# Fitting a two-helix minibinder to a DUF4760 protein

The target, a DUF4760 domain-containing protein from Bacteroidota (possibly just one domain of it): MTIFIYHFYKYSYSENSSDWGNFGDYLWQYFSMIFSGINLILFYKINKTLSKQNYVLAEVTIKQTAIKGFNEYFNNKFESSDAFDNIENYYSLKRYLKSFEEMNKPFFELENNYEFKLLINKVNWFIDNFSSKENEDNIELMGLKNNLVTQLNIQIKNDIISEK

The starting 90-residue binder: SNGSARARRRAWLKWLLKNLKKMYAILKMLIKELKADLKAAKKEAKKSKGKKKKEIEEEIEDIKGALRLAKLLKELAKSVMKVVREALKD

A model of the two together, with the target as the first chain:
């Protein structure tokens, strides 16, 4: 299975556009997290050596990996100043944000998250006002992303404390 | 060309969806088994005293941890499948 998955992933990824490649990596990340989590539970069933603390760590790791993947996707999308001047990047980012919201429903209530709403609104603003954008708008976009990432990481940390 | 790349992308998405469905089914089975394990452990704890009861109560907490993770992963698999299905509409 691992060699099989690697083979399909490599061929699909290497022939894709930059946007598809990034999205494919994102889907693969979630697939891999689920697969690894299943294996962890199966090891429990076989060996009965894992504690509650191991399952809590696995949950935290999965949530942190999801946030890291989001941050990396966002940063890679806007790695150069030229990327801010391509309206297609904002359309693709909008699609990505909808996918992020859906895939993270088990972890975070993004639908009602103020920082996430601000980020979505700013992306829509870029699409609607692309000819009027300034460098300050680019800085604001990245700031909103950083605020969300920080907030979600704090939420994970607080959840660990309360689970004791 | 673009047609060939699109076909490969769709094949990969279909493969991913197929395997996500399998993982979802595995998670459903694991949840059922963990619930049975939890029920059996709770019953045994009621029959037990002292150090043995304490050990079973620790096992109960471990099973609860595994069950929580399995349920979370099942919902994650469901959400990822939904996203993959939307991507296949393009």
């Amino acid at each position: 299975m691992t060699i099989f998955i690697y083979h399909f992933y490599k061929y699909s990824y290497s022939e894709n556009s930059s946007d598809w490649g990034n999205f494919g990596d994102y889907l693969w990340q979630y697939f891999s997290m689920i697969f690894s989590g299943i294996n962890l539970i199966l090891f429990y069933k076989i060996n009965k050596t894992l504690s509650k603390q191991n399952y809590v760590l696995a949950e935290v790791t999965i949530k942190q990996t999801a946030i890291k993947g989001f941050n990396e996707y966002f940063n890679n999308k806007f790695e150069s100043s030229d990327a801010f001047d391509n309206i297609e990047n904002y359309y693709s980012l909008k699609r990505y944000l909808k996918s992020f919201e859906e895939m993270n429903k088990p972890f975070f209530e993004l639908e009602n998250n103020y920082e996430f709403k601000l980020l979505i609104n700013k992306v829509n603003w870029f699409i609607d006002n692309f000819s009027s954008k300034e460098n300050e708008d680019n800085i604001e976009l990245m700031g909103l992303k950083n605020n969300l990432v920080t907030q979600l990481n704090i939420q994970i940390k607080n959840d660990i404390i309360s689970e004791k | 060309s673009n047609g060939s790349a699109r076909a490969r992308r769709r094949a990969w998405l279909k493969w991913l969806l197929k395997n996500l469905k399998k993982m979802y089914a595995i998670l459903k089975m694991l949840i059922k088994e963990l619930k049975a394990d939890l029920k059996a452990a709770k019953k045994e704890a009621k029959k037990s005293k002292g150090k043995k009861k304490k050990e079973i109560e620790e096992e109960i907490e471990d099973i609860k941890g595994a069950l929580r993770l399995a349920k979370l992963l099942k919902e994650l698999a469901k959400s990822v499948m939904k996203v993959v299905r939307e991507a296949l509409k393009d």

The site is mostly helical. Binder helix 1 runs from an aromatic patch around the target's W20 and F31 toward its K45, while helix 2 passes the target's K52, Y55 and P106. All structures here are computed, and every change in binding reflects how a prediction model rates the interface, with nothing measured. Each step is compared with the baseline, the best design so far.

## Helix 1 and its neighbors

Step 1: what happens with L20->S, L30->Y and E59->W?

Result: The variant scores level with the baseline and is set aside. In helix 1, tyrosine 30 keeps the target's I41 and trades L42 for I38 and K45, while serine 20 only grazes target F31. Tryptophan 59, in helix 2, hydrogen-bonds to target Y44, but binder D37 loses its salt bridge. Gains and losses may cancel.

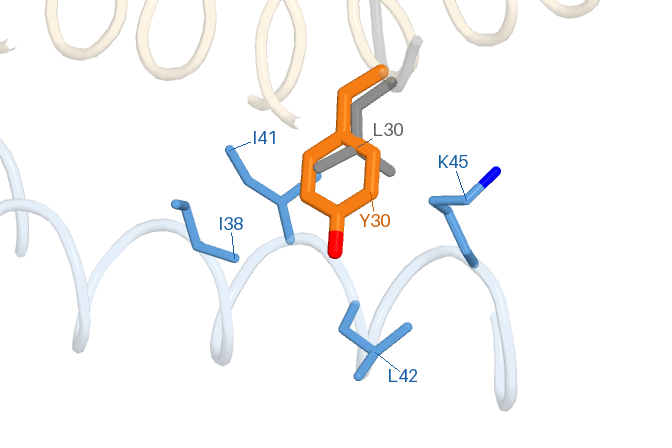
L30->Y beside target I38, I41, L42 and K45, with the old side chain gray, the new one orange and target residues blue. Only one of the repeated predictions is pictured each time, with dashes for its possible hydrogen bonds; a bond that most other predictions lack is treated as absent in the text.

Step 2: how do M23->Q and L76->A fare?

Result: The prediction hardly moves, so neither stays. Glutamine 23 keeps most of methionine's packing, on target F31, I34 and I38, and adds a hydrogen bond to the F31 backbone. The small alanine in helix 2 retains target I34 but loses Y30 and F107.

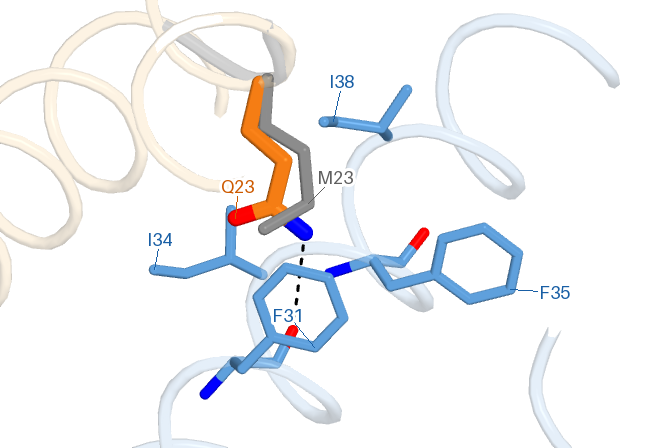
M23->Q with target F31, I34, F35 and I38.

Step 3: what about L27->Y and V83->K?

Result: Another tie leaves the baseline in place. Where leucine touched only target I38, tyrosine hydrogen-bonds to the backbone of I34 and I38. Lysine 83 gives up target F23 but forms a hydrogen bond to S99 and a salt bridge with E102. Extra polar bonds may bring little when they replace bonds to water.

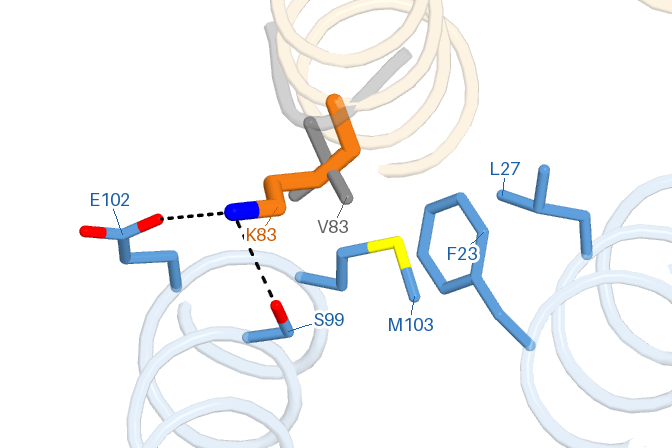
V83->K with target F23, L27, S99, E102 and M103.

## The two ends of the binder's contact surface

Step 4: do R9->Y and K82->H change anything?

Result: The pair scores about the same and is dropped. Tyrosine rests on target W20, as arginine did. Histidine still touches target E102, losing both the salt bridge and lysine's unfavorable proximity to target K105, which may offset each other.

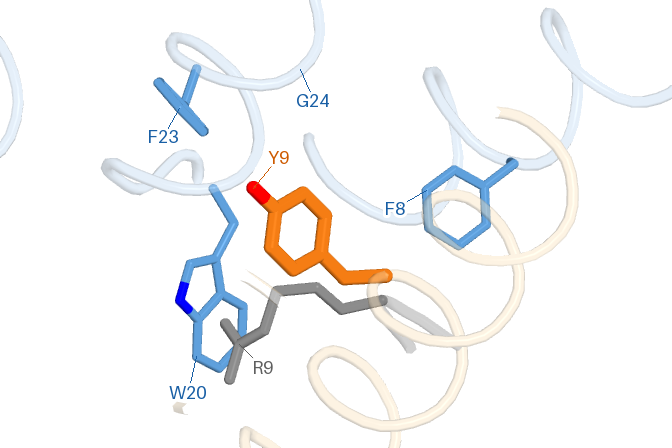
R9->Y with target F8, W20, F23 and G24.

Step 5: where do L34->T, A70->K and K82->R lead?

Result: They finish even in the prediction, and the baseline holds. Threonine loses leucine's contact with target Y44, while lysine 70 reaches target I41. Arginine 82 reproduces lysine's situation, attracted to target E102 and close to the like-charged K105.

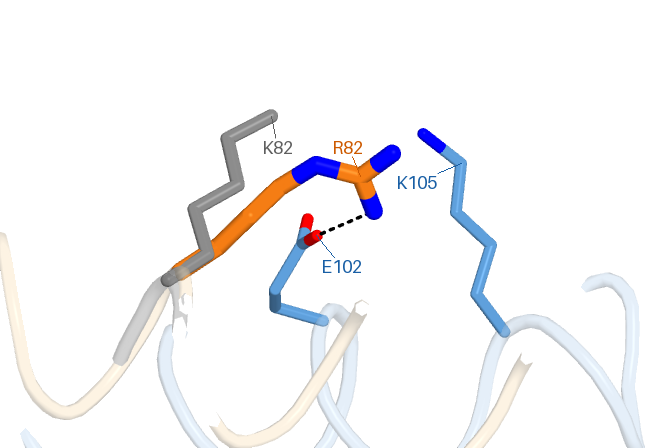
K82->R with target E102 and K105.

Step 6: what follows from N19->Q, I26->T and D62->N?

Result: This variant comes out ahead and becomes the baseline, with all three replacements. Glutamine 19 still lies on target F31, and position 26 still only brushes target I38. Asparagine 62, in helix 2, keeps aspartate's contact with target S51 and its hydrogen bond to the K52 backbone, a bond that needs no charge. These nearly unchanged contacts do not explain the gain.

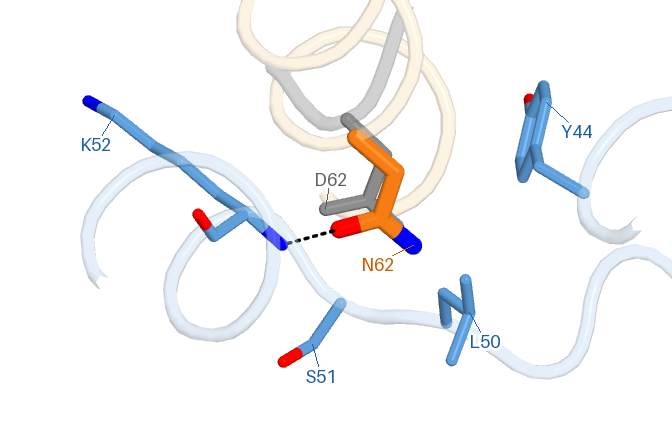
D62->N with target Y44, L50, S51 and K52.

Step 7: how does the design respond to L13->Y, L20->A and E59->S?

Result: It scores below the baseline, and the replacements are discarded. Tyrosine 13 extends from target W20 to G24 and L27, but binder W12 and L16 both lose that L27, so the larger ring may be crowding them. Alanine 20 has little contact, and serine 59 lacks the hydrogen bond that glutamate makes to target Y44 in this baseline.

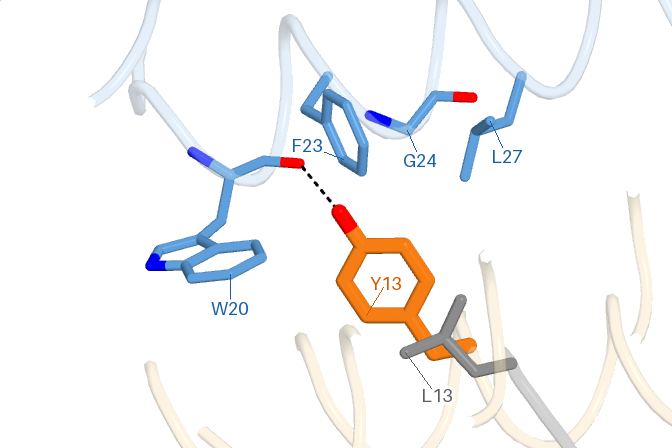
L13->Y with target W20, F23, G24 and L27.

## The middle of helix 2

Step 8: what do L69->F and E75->A do?

Result: The pair scores above the baseline, and both are carried forward. Leucine 69 packed only on target I41, whereas phenylalanine meets G37, I41, Y55, A58, E59 and I62. Alanine 75 keeps glutamate's contact with target P106. A ring filling a mostly nonpolar pocket is the likelier explanation, though the two replacements are not tested separately.

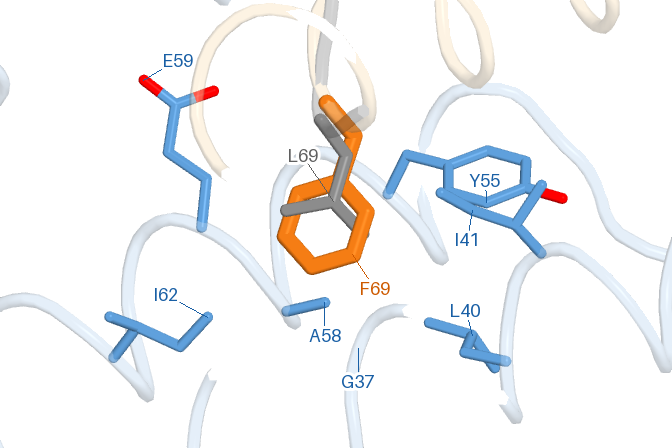
L69->F among target G37, L40, I41, Y55, A58, E59 and I62.

Step 9: how about F69->Y, A75->R and L76->Q?

Result: The trio falls behind in the prediction and is not kept. Tyrosine occupies much the same pocket, adding target L40 and losing E59, and arginine stays on target P106. Glutamine 76 hydrogen-bonds to the target's M103 backbone but leaves Y30 and P106. A polar amide may suit this greasy patch poorly, even though alanine was tolerated in step 2.

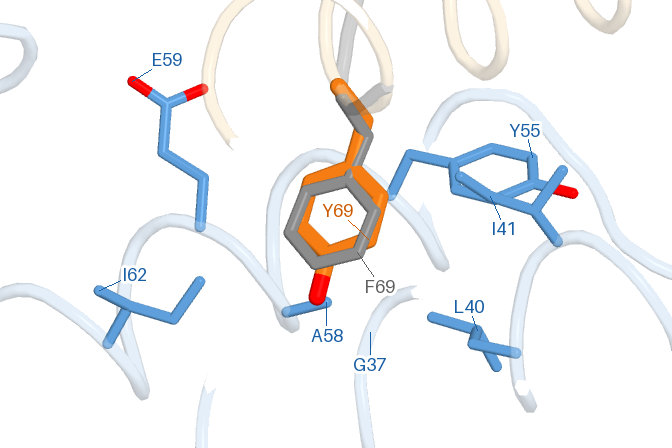
F69->Y with target G37, L40, I41, Y55, A58, E59 and I62.

Step 10: and F69->Y paired with S79->T?

Result: It scores on a par with the baseline, which stays. Tyrosine again sits in the pocket, and threonine shifts serine's backbone hydrogen bond from target E102 to M103. Either ring appears acceptable, which points to position 75 or 76 as the trouble in step 9.

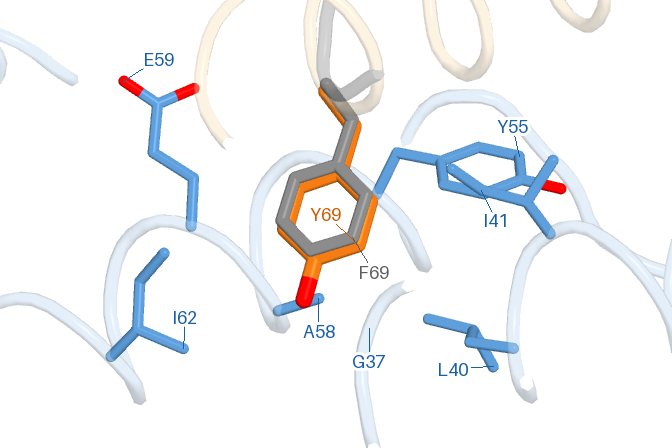
F69->Y, in this variant, among target G37, L40, I41, Y55, A58, E59 and I62.

Step 11: what comes of F69->K, L72->I and V80->I?

Result: The variant scores far below the baseline and is rejected. The pose shifts, and lysine 69 leaves the pocket to touch only target P106. Isoleucine 72 loses leucine's hold on target E59, P106 and F107, while isoleucine 80 keeps target Y30 but not M103. Binder E61 and N62 also release target K52. A charged side chain plausibly cannot stand in for the ring, though the other replacements may contribute.

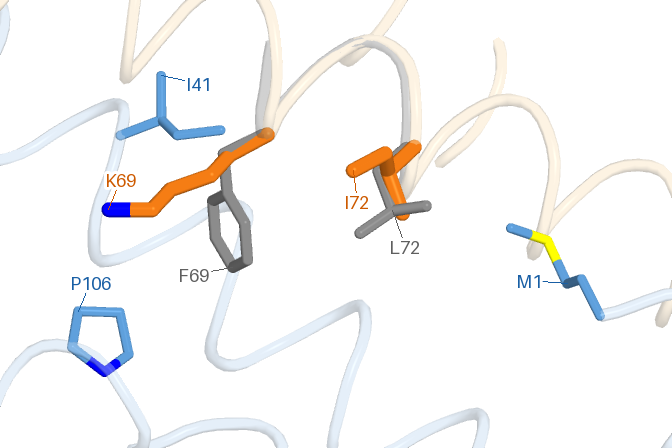
F69->K and L72->I with target M1, I41 and P106, the old binder laid onto the new pose.

## Across both helices

Step 12: what is the effect of M23->Q, E44->K and K54->A?

Result: Together they come out ahead, and all three join the baseline. Glutamine 23 again trades packing on target F35 for a hydrogen bond to the F31 backbone, and binder L20 regains F31. Binder positions 44 and 54 make no lasting target contact before or after. Since M23->Q was also part of a tie in step 2, the source of the gain is unclear.

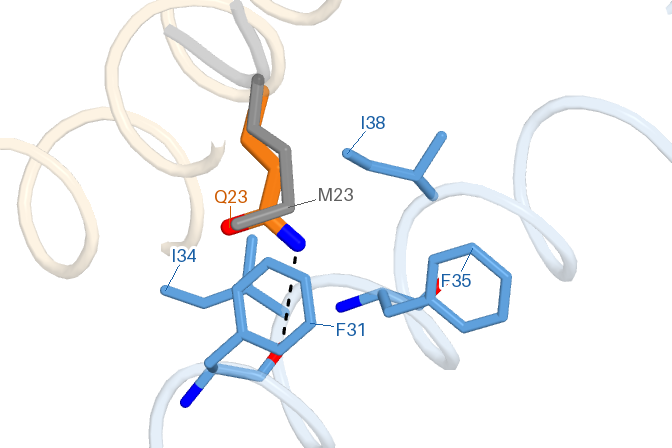
M23->Q beside target F31, I34, F35 and I38.

Step 13: how do E33->Q and F69->N compare?

Result: They land far behind in the prediction, so neither is kept. Glutamine 33 still touches target K45 but loses the salt bridge. Asparagine 69 hydrogen-bonds to the target's Y55 backbone and abandons the rest of the pocket. One polar bond probably cannot repay so much lost packing.

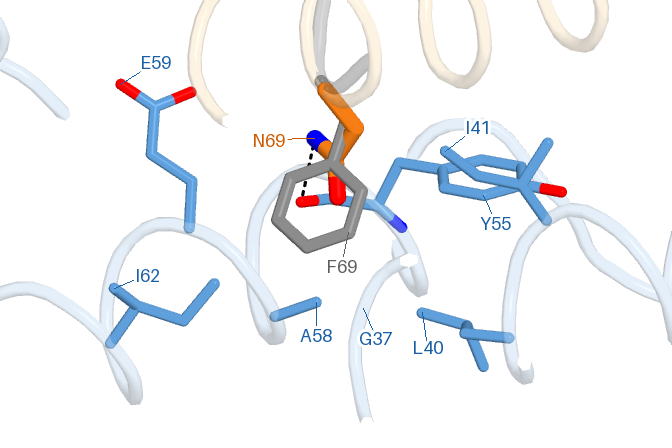
F69->N with target G37, L40, I41, Y55, A58, E59 and I62.

Step 14: what happens with A70->N and L72->Q?

Result: The baseline stands, as this pair scores below it. Asparagine 70 gains contact with target I41, as lysine did harmlessly in step 5. Glutamine 72 hydrogen-bonds to target E59 but loses P106 and F107, making the missing nonpolar contact the likelier cause.

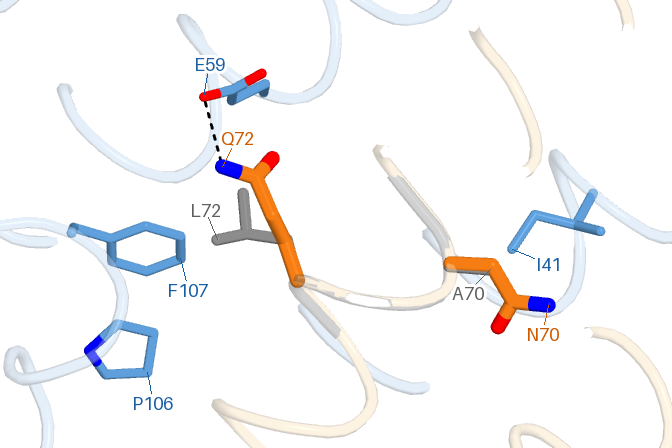
L72->Q and A70->N with target I41, E59, P106 and F107.

Step 15: where do R9->L and N62->L leave the design?

Result: It comes out behind, and both are dropped. Leucine 9 loses arginine's contacts with target Y13 and W20, whereas tyrosine in step 4 still reached W20. Leucine 62 adds packing on target Y44, L50 and Y55, but its side chain cannot hydrogen-bond to the K52 backbone. Either loss could be responsible.

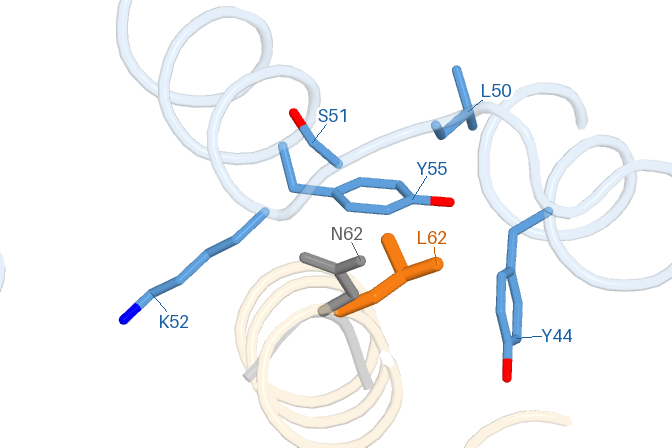
N62->L with target Y44, L50, S51, K52 and Y55.

Step 16: what about R8->M, E61->Y and F69->I?

Result: This set scores far below the baseline and is not adopted. Methionine 8 exchanges target F8 and Y13 for S12, and tyrosine 61 touches target K52 without glutamate's salt bridge. Isoleucine 69 keeps part of the pocket but misses target G37 and I62. Being nonpolar may not suffice there without the ring's reach, although all three losses could matter.

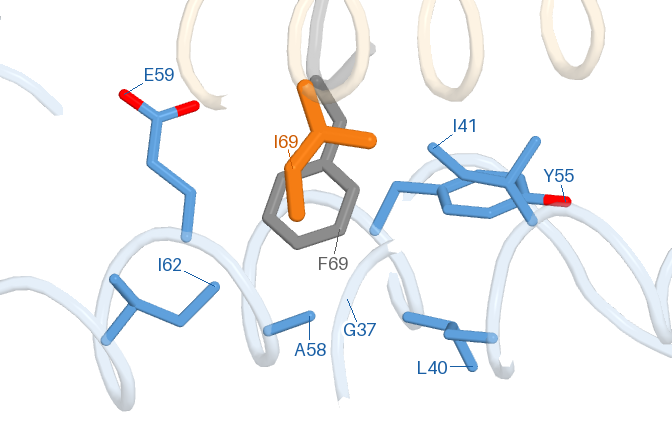
F69->I with target G37, L40, I41, Y55, A58, E59 and I62.

## What this target wants

The best design is the baseline from step 12, carrying N19->Q, M23->Q, I26->T, E44->K, K54->A, D62->N, L69->F and E75->A. It scores far above the start, with a confidently predicted interface.

Its sequence: SNGSARARRRAWLKWLLKQLKKQYATLKMLIKELKADLKAAKKKAKKSKGKKKAEIEEEIENIKGALRFAKLLKALAKSVMKVVREALKD

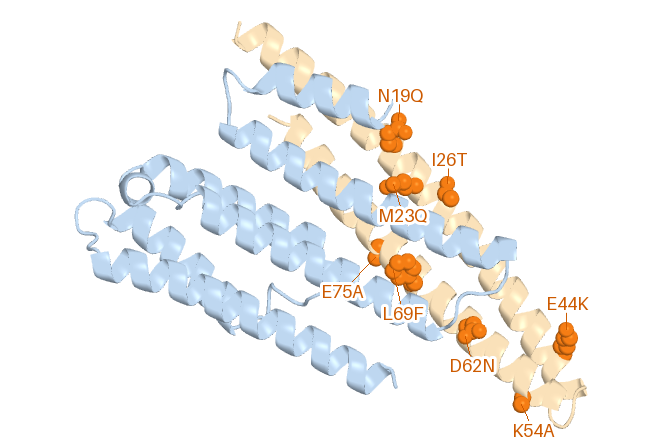
The final complex, with the target pale blue, the binder pale orange and side chains that differ from the start as orange spheres.

Most consistently, the predictions favor an aromatic ring at binder position 69, in the pocket lined by target G37, I41, Y55, A58 and I62. Phenylalanine fits and tyrosine appears tolerated. Variants with lysine, asparagine or isoleucine there all fall far behind, though each carries other replacements.

Nearby, they favor leucine at binder positions 72 and 76, against target P106 and F107. Along helix 1, binder W12, L13 and L16 cover target W20 and L27, and position 23 accepts methionine or glutamine against target F31.

Around this core, the favored design keeps a long side chain at position 9 that reaches target W20, an asparagine at 62 bonded to the target's K52 backbone, and acidic residues at 33, 37 and 61 facing target K45 and K52. The predictions argue against crowding binder W12, and against giving up helix 2's nonpolar packing for an isolated hydrogen bond.